Tuning a nanobody against a Rhodanobacteraceae antitoxin protein

The target is an antitoxin Xre/MbcA/ParS-like toxin-binding domain-containing protein from Rhodanobacteraceae, possibly a single domain of it: MRQAVRSSKASDSLRNVSEELRGLDRVRDAAVQRAFSVLEEQHAAIAHLVIQSIGDRQRAARWMCMHQRAFGGRSAYDLLAEGDVDTVCDRLTANMPVPTIASQRDAAY

The starting binder is a 115-residue nanobody (VHH): QLQLVESGGGLVQAGGSMRLSCAASRNINGFLVGWHRQAPGKQRELVAKIFLSFSRLADSVKGRFTISRDNTKNTVYLQMNSLKVEDTAVYYCAAYDFKLRTTYWGQGTQVTVSS

Backbone model:
């Protein structure tokens, strides 16, 4: 216990900071996945749209938590909590069917 | 493959109404379906899109057009009211398959709005 706090070779401060941040990332990742399960229960159509648009469930779950410029620096969950489903779905469907060729924007989405 | 067939176009007077249909050869419930239009000399533009229960209309047609679907007939509809001469275009149905990242297009139906 004490050993970890004061690792004698440390560099201590940067190594400890790195390890602490990784630990918090793991806790956050678990919460991110649990939150997506709530979305699947309460807003199944939106959850399905996010998975289809982003590519897989794990990345979809992280996407929902990202602070986005299109949302004024807020997350998709922040908008849904206020009842703004339309803005979230508009973002996810910005990847619209495009003309076959000279199309401008391929959906990087 | 997926085939889309548009129908319902034709000639209509300004202020009139018209309903377009996009019939799919198979189930498209998981597809992002949209109506696009192309006027002579202009680029094709999105008019409306629908995915499951979510739908959106372009600003230029809000309040005049409505998009809907009938899952039992694999058909998506575009109801066009209060038509303007500026709505004259070929209207295309498109369906985007998220799994294949592929867009399927119909051959289009002409809508002509006369003043």
């Amino acid at each position: 216990m004490r050993q970890a706090v004061r690792s004698s070779k440390a560099s201590d401060s940067l190594r400890n900071v790195s390890e602490e941040l990784r630990g918090l990332d793991r806790v956050r990742d678990a919460a991110v996945q649990r939150a997506f399960s709530v979305l699947e229960e309460q807003h199944a159509a939106i959850a399905h749209l996010v998975i289809q648009s982003i590519g897989d469930r794990q990345r979809a779950a992280r996407w929902m938590c990202m602070h986005q410029r299109a949302f004024g620096g807020r997350s998709a969950y922040d908008l849904l909590a206020e009842g703004d489903v339309d803005t979230v779905c508009d973002r996810l469907t910005a990847n619209m069917p495009v003309p076959t060729i000279a199309s401008q924007r391929d959906a990087a989405y | 493959q997926l085939q889309l067939v548009e129908s319902g176009g034709g000639l209509v007077q300004a202020g009139g109404s018209m309903r377009l249909s996009c019939a799919a050869s198979r189930n498209i419930n998981g597809f992002l379906v949209g109506w696009h239009r192309q006027a002579p000399g202009k680029q094709r533009e999105l008019v409306a899109k629908i995915f499951l229960s979510f739908s959106r209309l372009a600003d230029s047609v809000k309040g005049r057009f409505t998009i809907s679907r009938d899952n039992t007939k694999n058909t998506v509809y575009l109801q066009m009211n209060s038509l303007k001469v500026e709505d004259t275009a070929v209207y295309y149905c498109a369906a985007y398959d998220f799994k294949l990242r592929t867009t399927y297009w119909g051959q289009g139906t002409q809508v002509t709005v006369s003043s």

The site spans a target helix carrying A45 to S53, a helical stretch from D86 to T93, and the loop from N95 to T100. It mixes nonpolar side chains, such as I46, L49 and M96, with polar H48 and Q52 and acidic D86 and D90. The nanobody meets it with all three binding loops (CDR1, CDR2 and CDR3) and part of its framework. All structures and outcomes here are computed, by comparing predicted interfaces, rather than measured. Each trial is judged against the current lead, initially the starting binder.

Trial 1. Does F54N with R56A help or hurt?

Prediction: It hurts badly. In the current lead's CDR2, F54 rests on target C89, while R56 forms salt bridges with target D86 and D90. The variant cannot be placed reliably on the target. Giving up a nonpolar ring and a complementary charge together probably leaves this loop with too little grip.

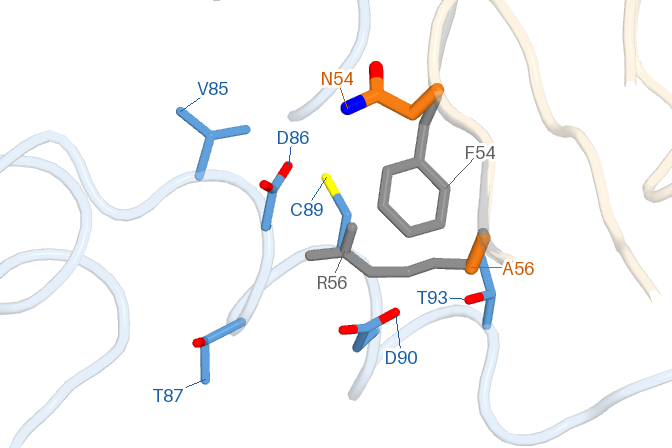
F54N and R56A near target D86, C89 and D90, with old side chains in gray, new ones in orange and target residues in blue. Only one of the repeated predictions is pictured each time, with dashes for its possible hydrogen bonds; the discussion ignores those that don't recur across predictions.

Trial 2. Should L32R with T103S be considered a gain-of-binding variant?

Prediction: No, it is expected to lose binding. Binder L32 in CDR1 lies against target T93 and M96, and T103 in CDR3 meets target P97. No dependable arrangement emerges for the variant. A long, charged arginine may suit the methionine surface poorly, although the serine could also contribute.

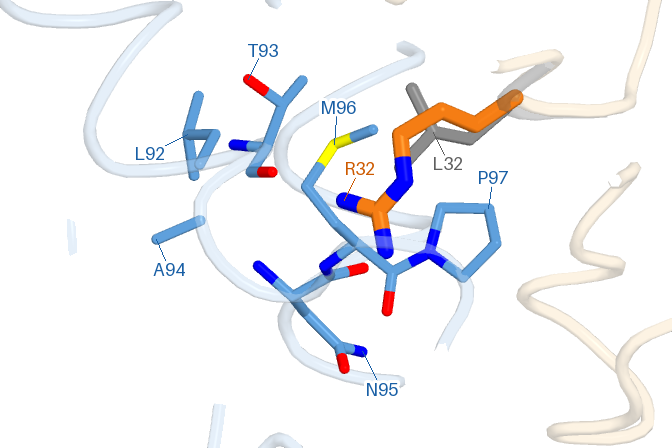
L32R beside target T93, M96 and P97.

Trial 3. What is the verdict on F54V with R56G: a help, a hindrance, or neither?

Prediction: Neither, really, so the current lead stays. The binder shifts, and position 54 leaves target C89 for A45 and I46. Glycine at 56 gives up the salt bridges and only grazes target D86. The valine's new nonpolar contacts may offset that loss.

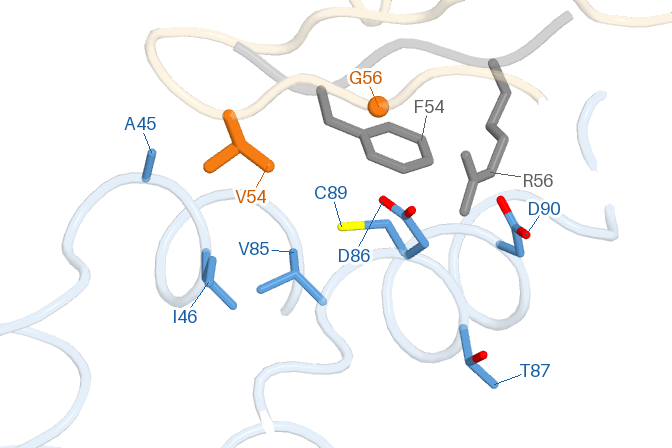
F54V and R56G with target A45, I46, D86, C89 and D90.

Trial 4. Does F54L with R56F leave binding intact?

Prediction: Yes, and it improves the modelled binding. The binder repositions so that L54 nestles against target A45, I46 and L49, while F56 takes over the contact with target C89. Leucine is longer than valine and plausibly fills this nonpolar patch well enough to outweigh the missing salt bridges, though F56 may share the credit. Both mutations enter the current lead.

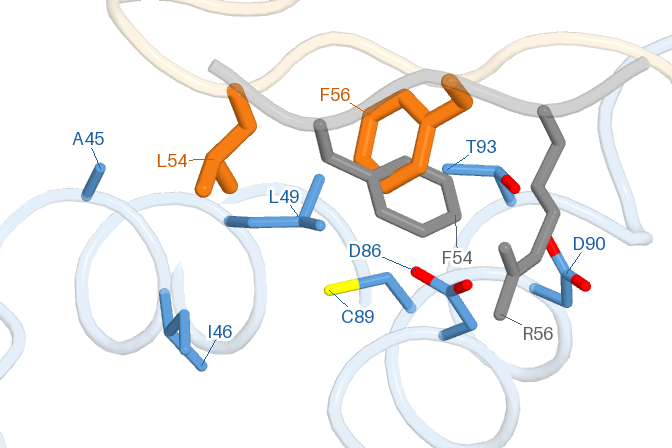
F54L and R56F with target A45, I46, L49 and C89.

Trial 5. How would L32V with F98H change the binder's engagement with the target?

Prediction: It greatly weakens computed engagement. In the current lead, L32 touches target T93 and M96, and F98 in CDR3 covers target Q52, S53 and M96. The variant has no trustworthy placement. Valine shortens one side chain and histidine makes the other more polar, so either could erode the nonpolar cover around M96.

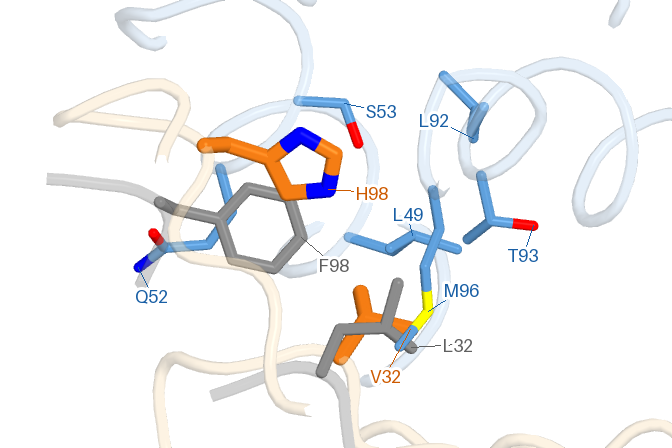
L32V and F98H among target Q52, S53, T93 and M96.

Trial 6. Does F51S with R101E strengthen or weaken the complex?

Prediction: It weakens the modelled complex severely, leaving its geometry uncertain. Binder F51 in CDR2 presses against target H48 and L49, whereas R101 in CDR3 only brushes target Q52 and S53. Replacing the large ring with a small polar serine seems the likelier cause, but the charge reversal is not tested separately.

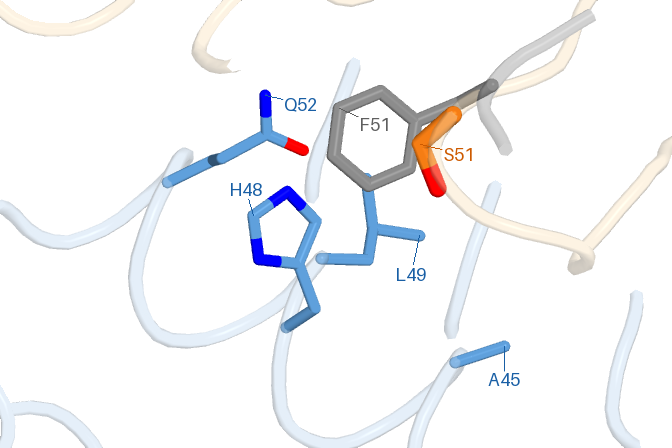
F51S facing target A45, H48, L49 and Q52.

Trial 7. Does K49H with F98Q help or hurt?

Prediction: It hurts a great deal. Binder K49 in CDR2 lies along target T93 and hydrogen-bonds to it, while F98 sits on target Q52, S53 and M96. The variant's contacts cannot be read with confidence. Histidine lacks lysine's reach and glutamine lacks an aromatic face, and either shortfall could matter.

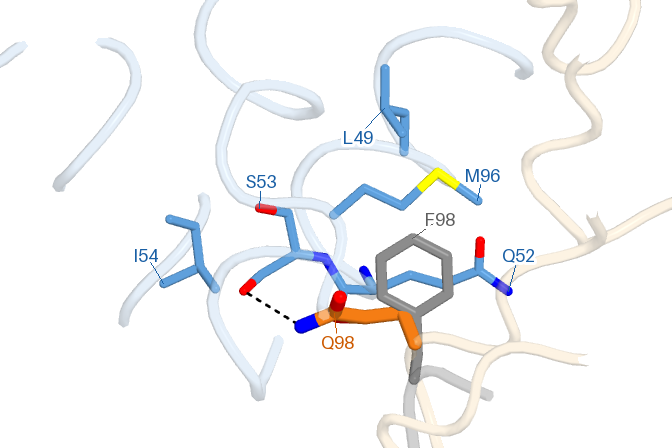
F98Q near target L49, Q52, S53 and M96.

Trial 8. Should G30D with F56R count as a gain-of-binding variant?

Prediction: Yes, it is expected to gain binding. Binder G30 in CDR1 has no lasting contact, but aspartate there hydrogen-bonds to target H48. Returning arginine to 56 trades the contact with target C89 for salt bridges to D86 and D90, now with binder L54 also in place. Both mutations supply complementary polar partners, so either may drive the gain, and both are carried forward.

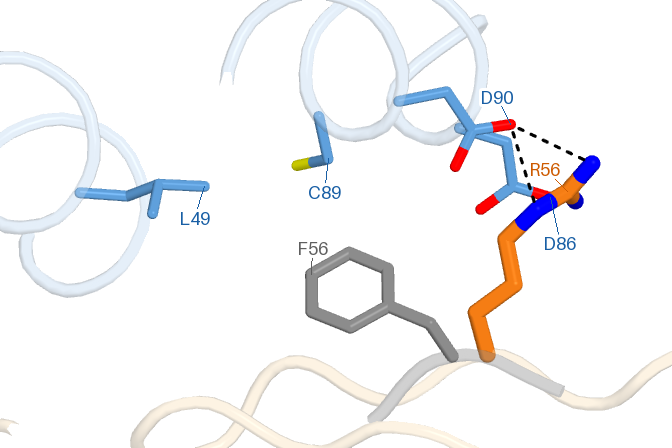
F56R with target D86, C89 and D90.

Trial 9. Is L52D with T103L a help, a hindrance, or neither?

Prediction: A help, and the variant becomes the current lead. In CDR2, L52 leans on target A45 and H48; aspartate keeps the A45 contact and hydrogen-bonds to the histidine. Position 103 stays marginal, skimming target P97 before and M96 after. The binder also moves, bringing its framework L46 onto target M96 and V98 and its D30 against target Q52, while its Y96 leaves target M96 and P97. The new hydrogen bond and altered seating are plausible reasons, though neither mutation is isolated.

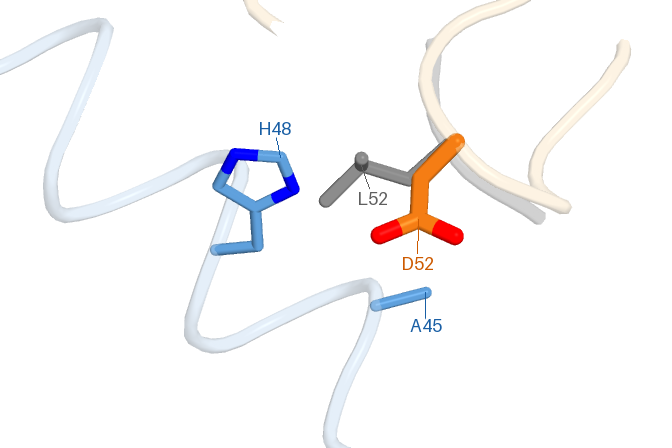
L52D beside target A45 and H48.

Trial 10. Does D30G with F51L leave binding intact?

Prediction: No, it sharply impairs computed binding, and no convincing fit remains. Glycine removes the binder side chain that hydrogen-bonds to target H48 and touches Q52. Leucine replaces a ring spanning target H48, L49 and Q52. Both mutations act on the same stretch of helix, which may compound their effects.

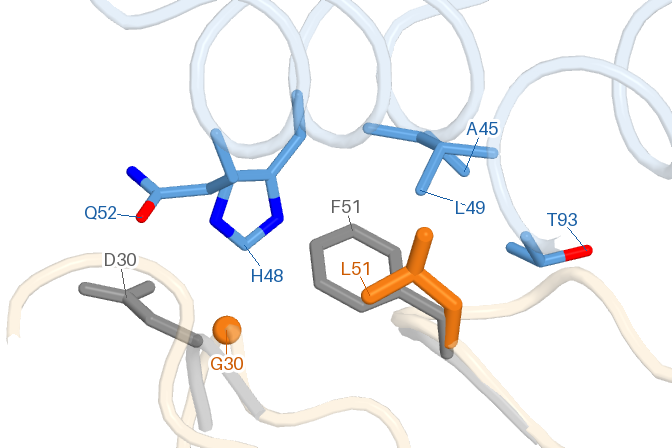
D30G and F51L with target H48, L49 and Q52.

Trial 11. How would V33P with R56Y change engagement with the target?

Prediction: Modelled engagement becomes much weaker, with no reliable placement. Binder V33 in CDR1 hardly reaches target M96, but proline could distort the backbone beside L32. Binder R56 touches target V98 and pairs with D86 and D90, and an uncharged tyrosine cannot reproduce those salt bridges.

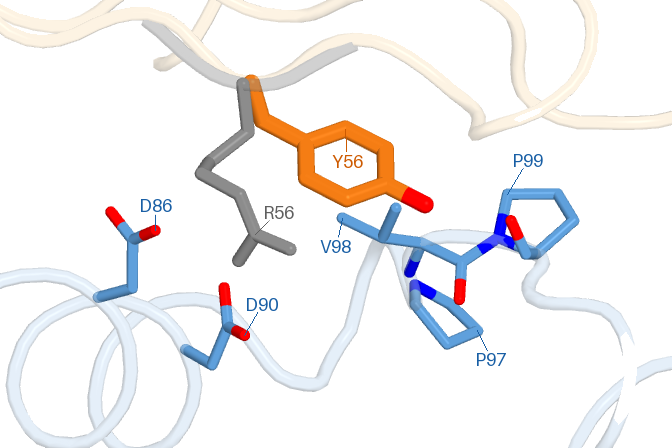
R56Y near target D86, D90 and V98.

Trial 12. Does R56Y with L57W strengthen or weaken the complex?

Prediction: It weakens the predicted complex greatly. Binder Y56 settles on target C89 instead of the acidic pair. Next door in CDR2, L57 just grazes target V98, and tryptophan finds no consistent partner. As the binder shifts, it gains contacts with target P97 and P99, but its L46 leaves M96 and V98 and its K49 loses a salt bridge to D90. An aromatic residue at 56 is tolerated in trial 4, so the cost may reflect this wider rearrangement as well as the lost charge.

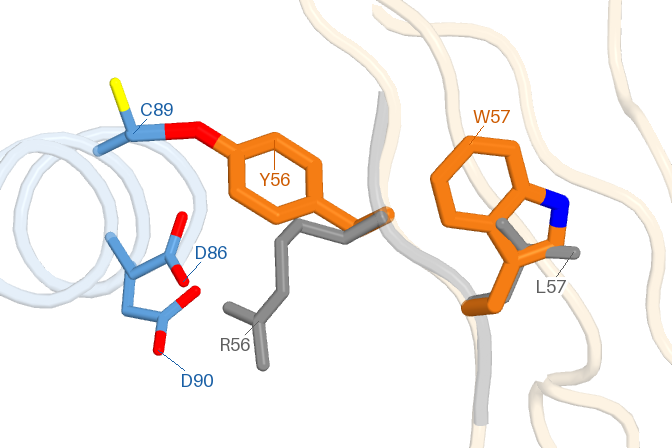
R56Y and L57W with target D86, C89 and D90.

Trial 13. Does F51L with Y96F help or hurt?

Prediction: It hurts severely, and the variant's position on the target is unclear. In the current lead, F51 covers target H48, L49 and Q52, and Y96 in CDR3 meets target N95. Both mutations look conservative, yet every variant lacking F51 fares much worse. That suggests its flat ring matters, without excluding a role for the tyrosine hydroxyl.

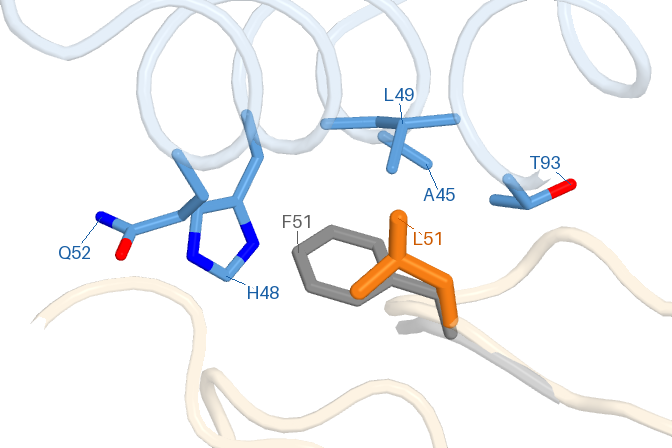
F51L facing target H48, L49 and Q52.

Trial 14. Should L54W with R56K be considered a gain-of-binding variant?

Prediction: No, it is expected to lose binding. Position 54 leaves target A45, I46 and L49; tryptophan instead lies on C89 and T93 and hydrogen-bonds to D86. Lysine at 56 keeps only the salt bridge to target D90. The shifted binder gains a hydrogen bond from its Q38 to target Q104, but loses its L46 contacts and the bond from its K49 to the target T93 backbone. Tryptophan may be too bulky for leucine's patch, and lysine may span the acidic pair less well than arginine.

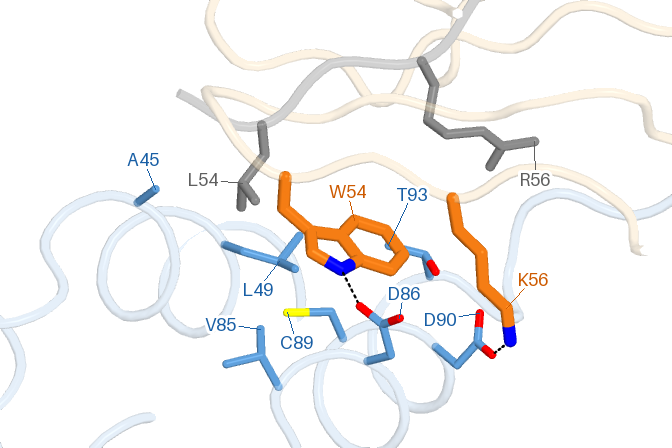
L54W and R56K among target A45, L49, D86, C89, D90 and T93.

Trial 15. What is the verdict on V33Y with Y96G: a help, a hindrance, or neither?

Prediction: A hindrance. Tyrosine at 33 loses valine's faint touch on target M96, while glycine at 96 gives up target N95 and only skims M96. The binder moves, so its F98 reaches M96 and its R101 hydrogen-bonds to the N95 backbone. However, framework H36 and L46 both come away from M96, which may outweigh those gains.

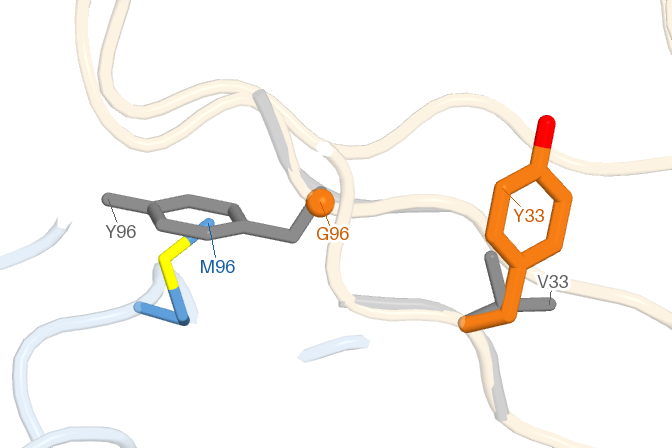
V33Y and Y96G around target M96.

Trial 16. Does F98Y with K99N leave binding intact?

Prediction: No, it impairs modelled binding. Tyrosine keeps the ring's contacts with target L49, Q52 and S53 and adds a hydrogen bond to the target L92 backbone. Position 99 in CDR3 scarcely meets target Q52 either way. The binder shifts, however, losing its L46 contacts and the salt bridge from its K49 to target D90. An added hydrogen bond apparently need not repay losses elsewhere.

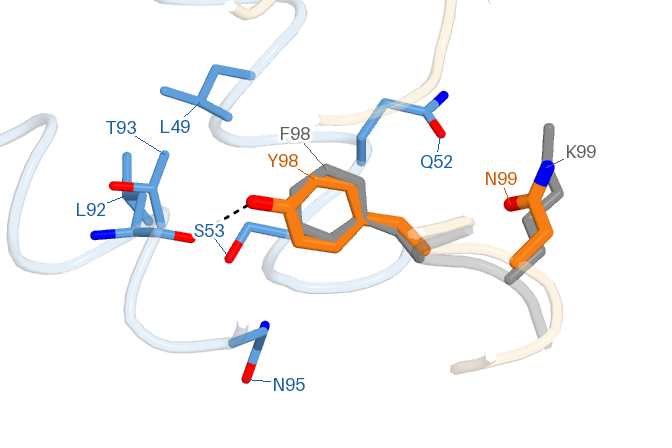
F98Y and K99N with target L49, Q52, S53 and L92.

The best design overall comes from trial 9. It carries G30D, L52D, F54L and T103L, ranks far above the start, and has a confidently predicted interface.

Its sequence is: QLQLVESGGGLVQAGGSMRLSCAASRNINDFLVGWHRQAPGKQRELVAKIFDSLSRLADSVKGRFTISRDNTKNTVYLQMNSLKVEDTAVYYCAAYDFKLRTLYWGQGTQVTVSS

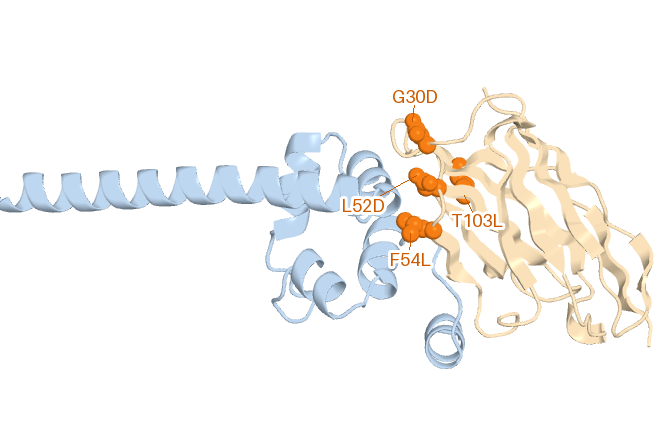
The whole final complex, with the target in pale blue, the binder in pale orange and side chains that differ from the start as orange spheres.

What does this target want from a binder? Along the helix from A45 to S53, the predictions favor a medium-sized aliphatic side chain, leucine, at binder position 54, against target A45, I46 and L49. They also favor phenylalanines at 51 and 98, with aspartates at 30 and 52 as hydrogen-bond partners for target H48. At target D86 and D90 they favor positive charge: arginine at binder 56, and lysine at 49, which also hydrogen-bonds to target T93. Along the target loop, binder L32, H36 and L46 cover M96, binder Y96 meets N95, and binder A58 and D59 hold P99.

Because the mutations come in pairs, these preferences are inferences. The predictions argue against removing the rings at 51 and 98, placing asparagine or tryptophan at 54, or putting tyrosine at 56. They also disfavor changes that gain a local contact while pulling binder L46 away from target M96 and V98.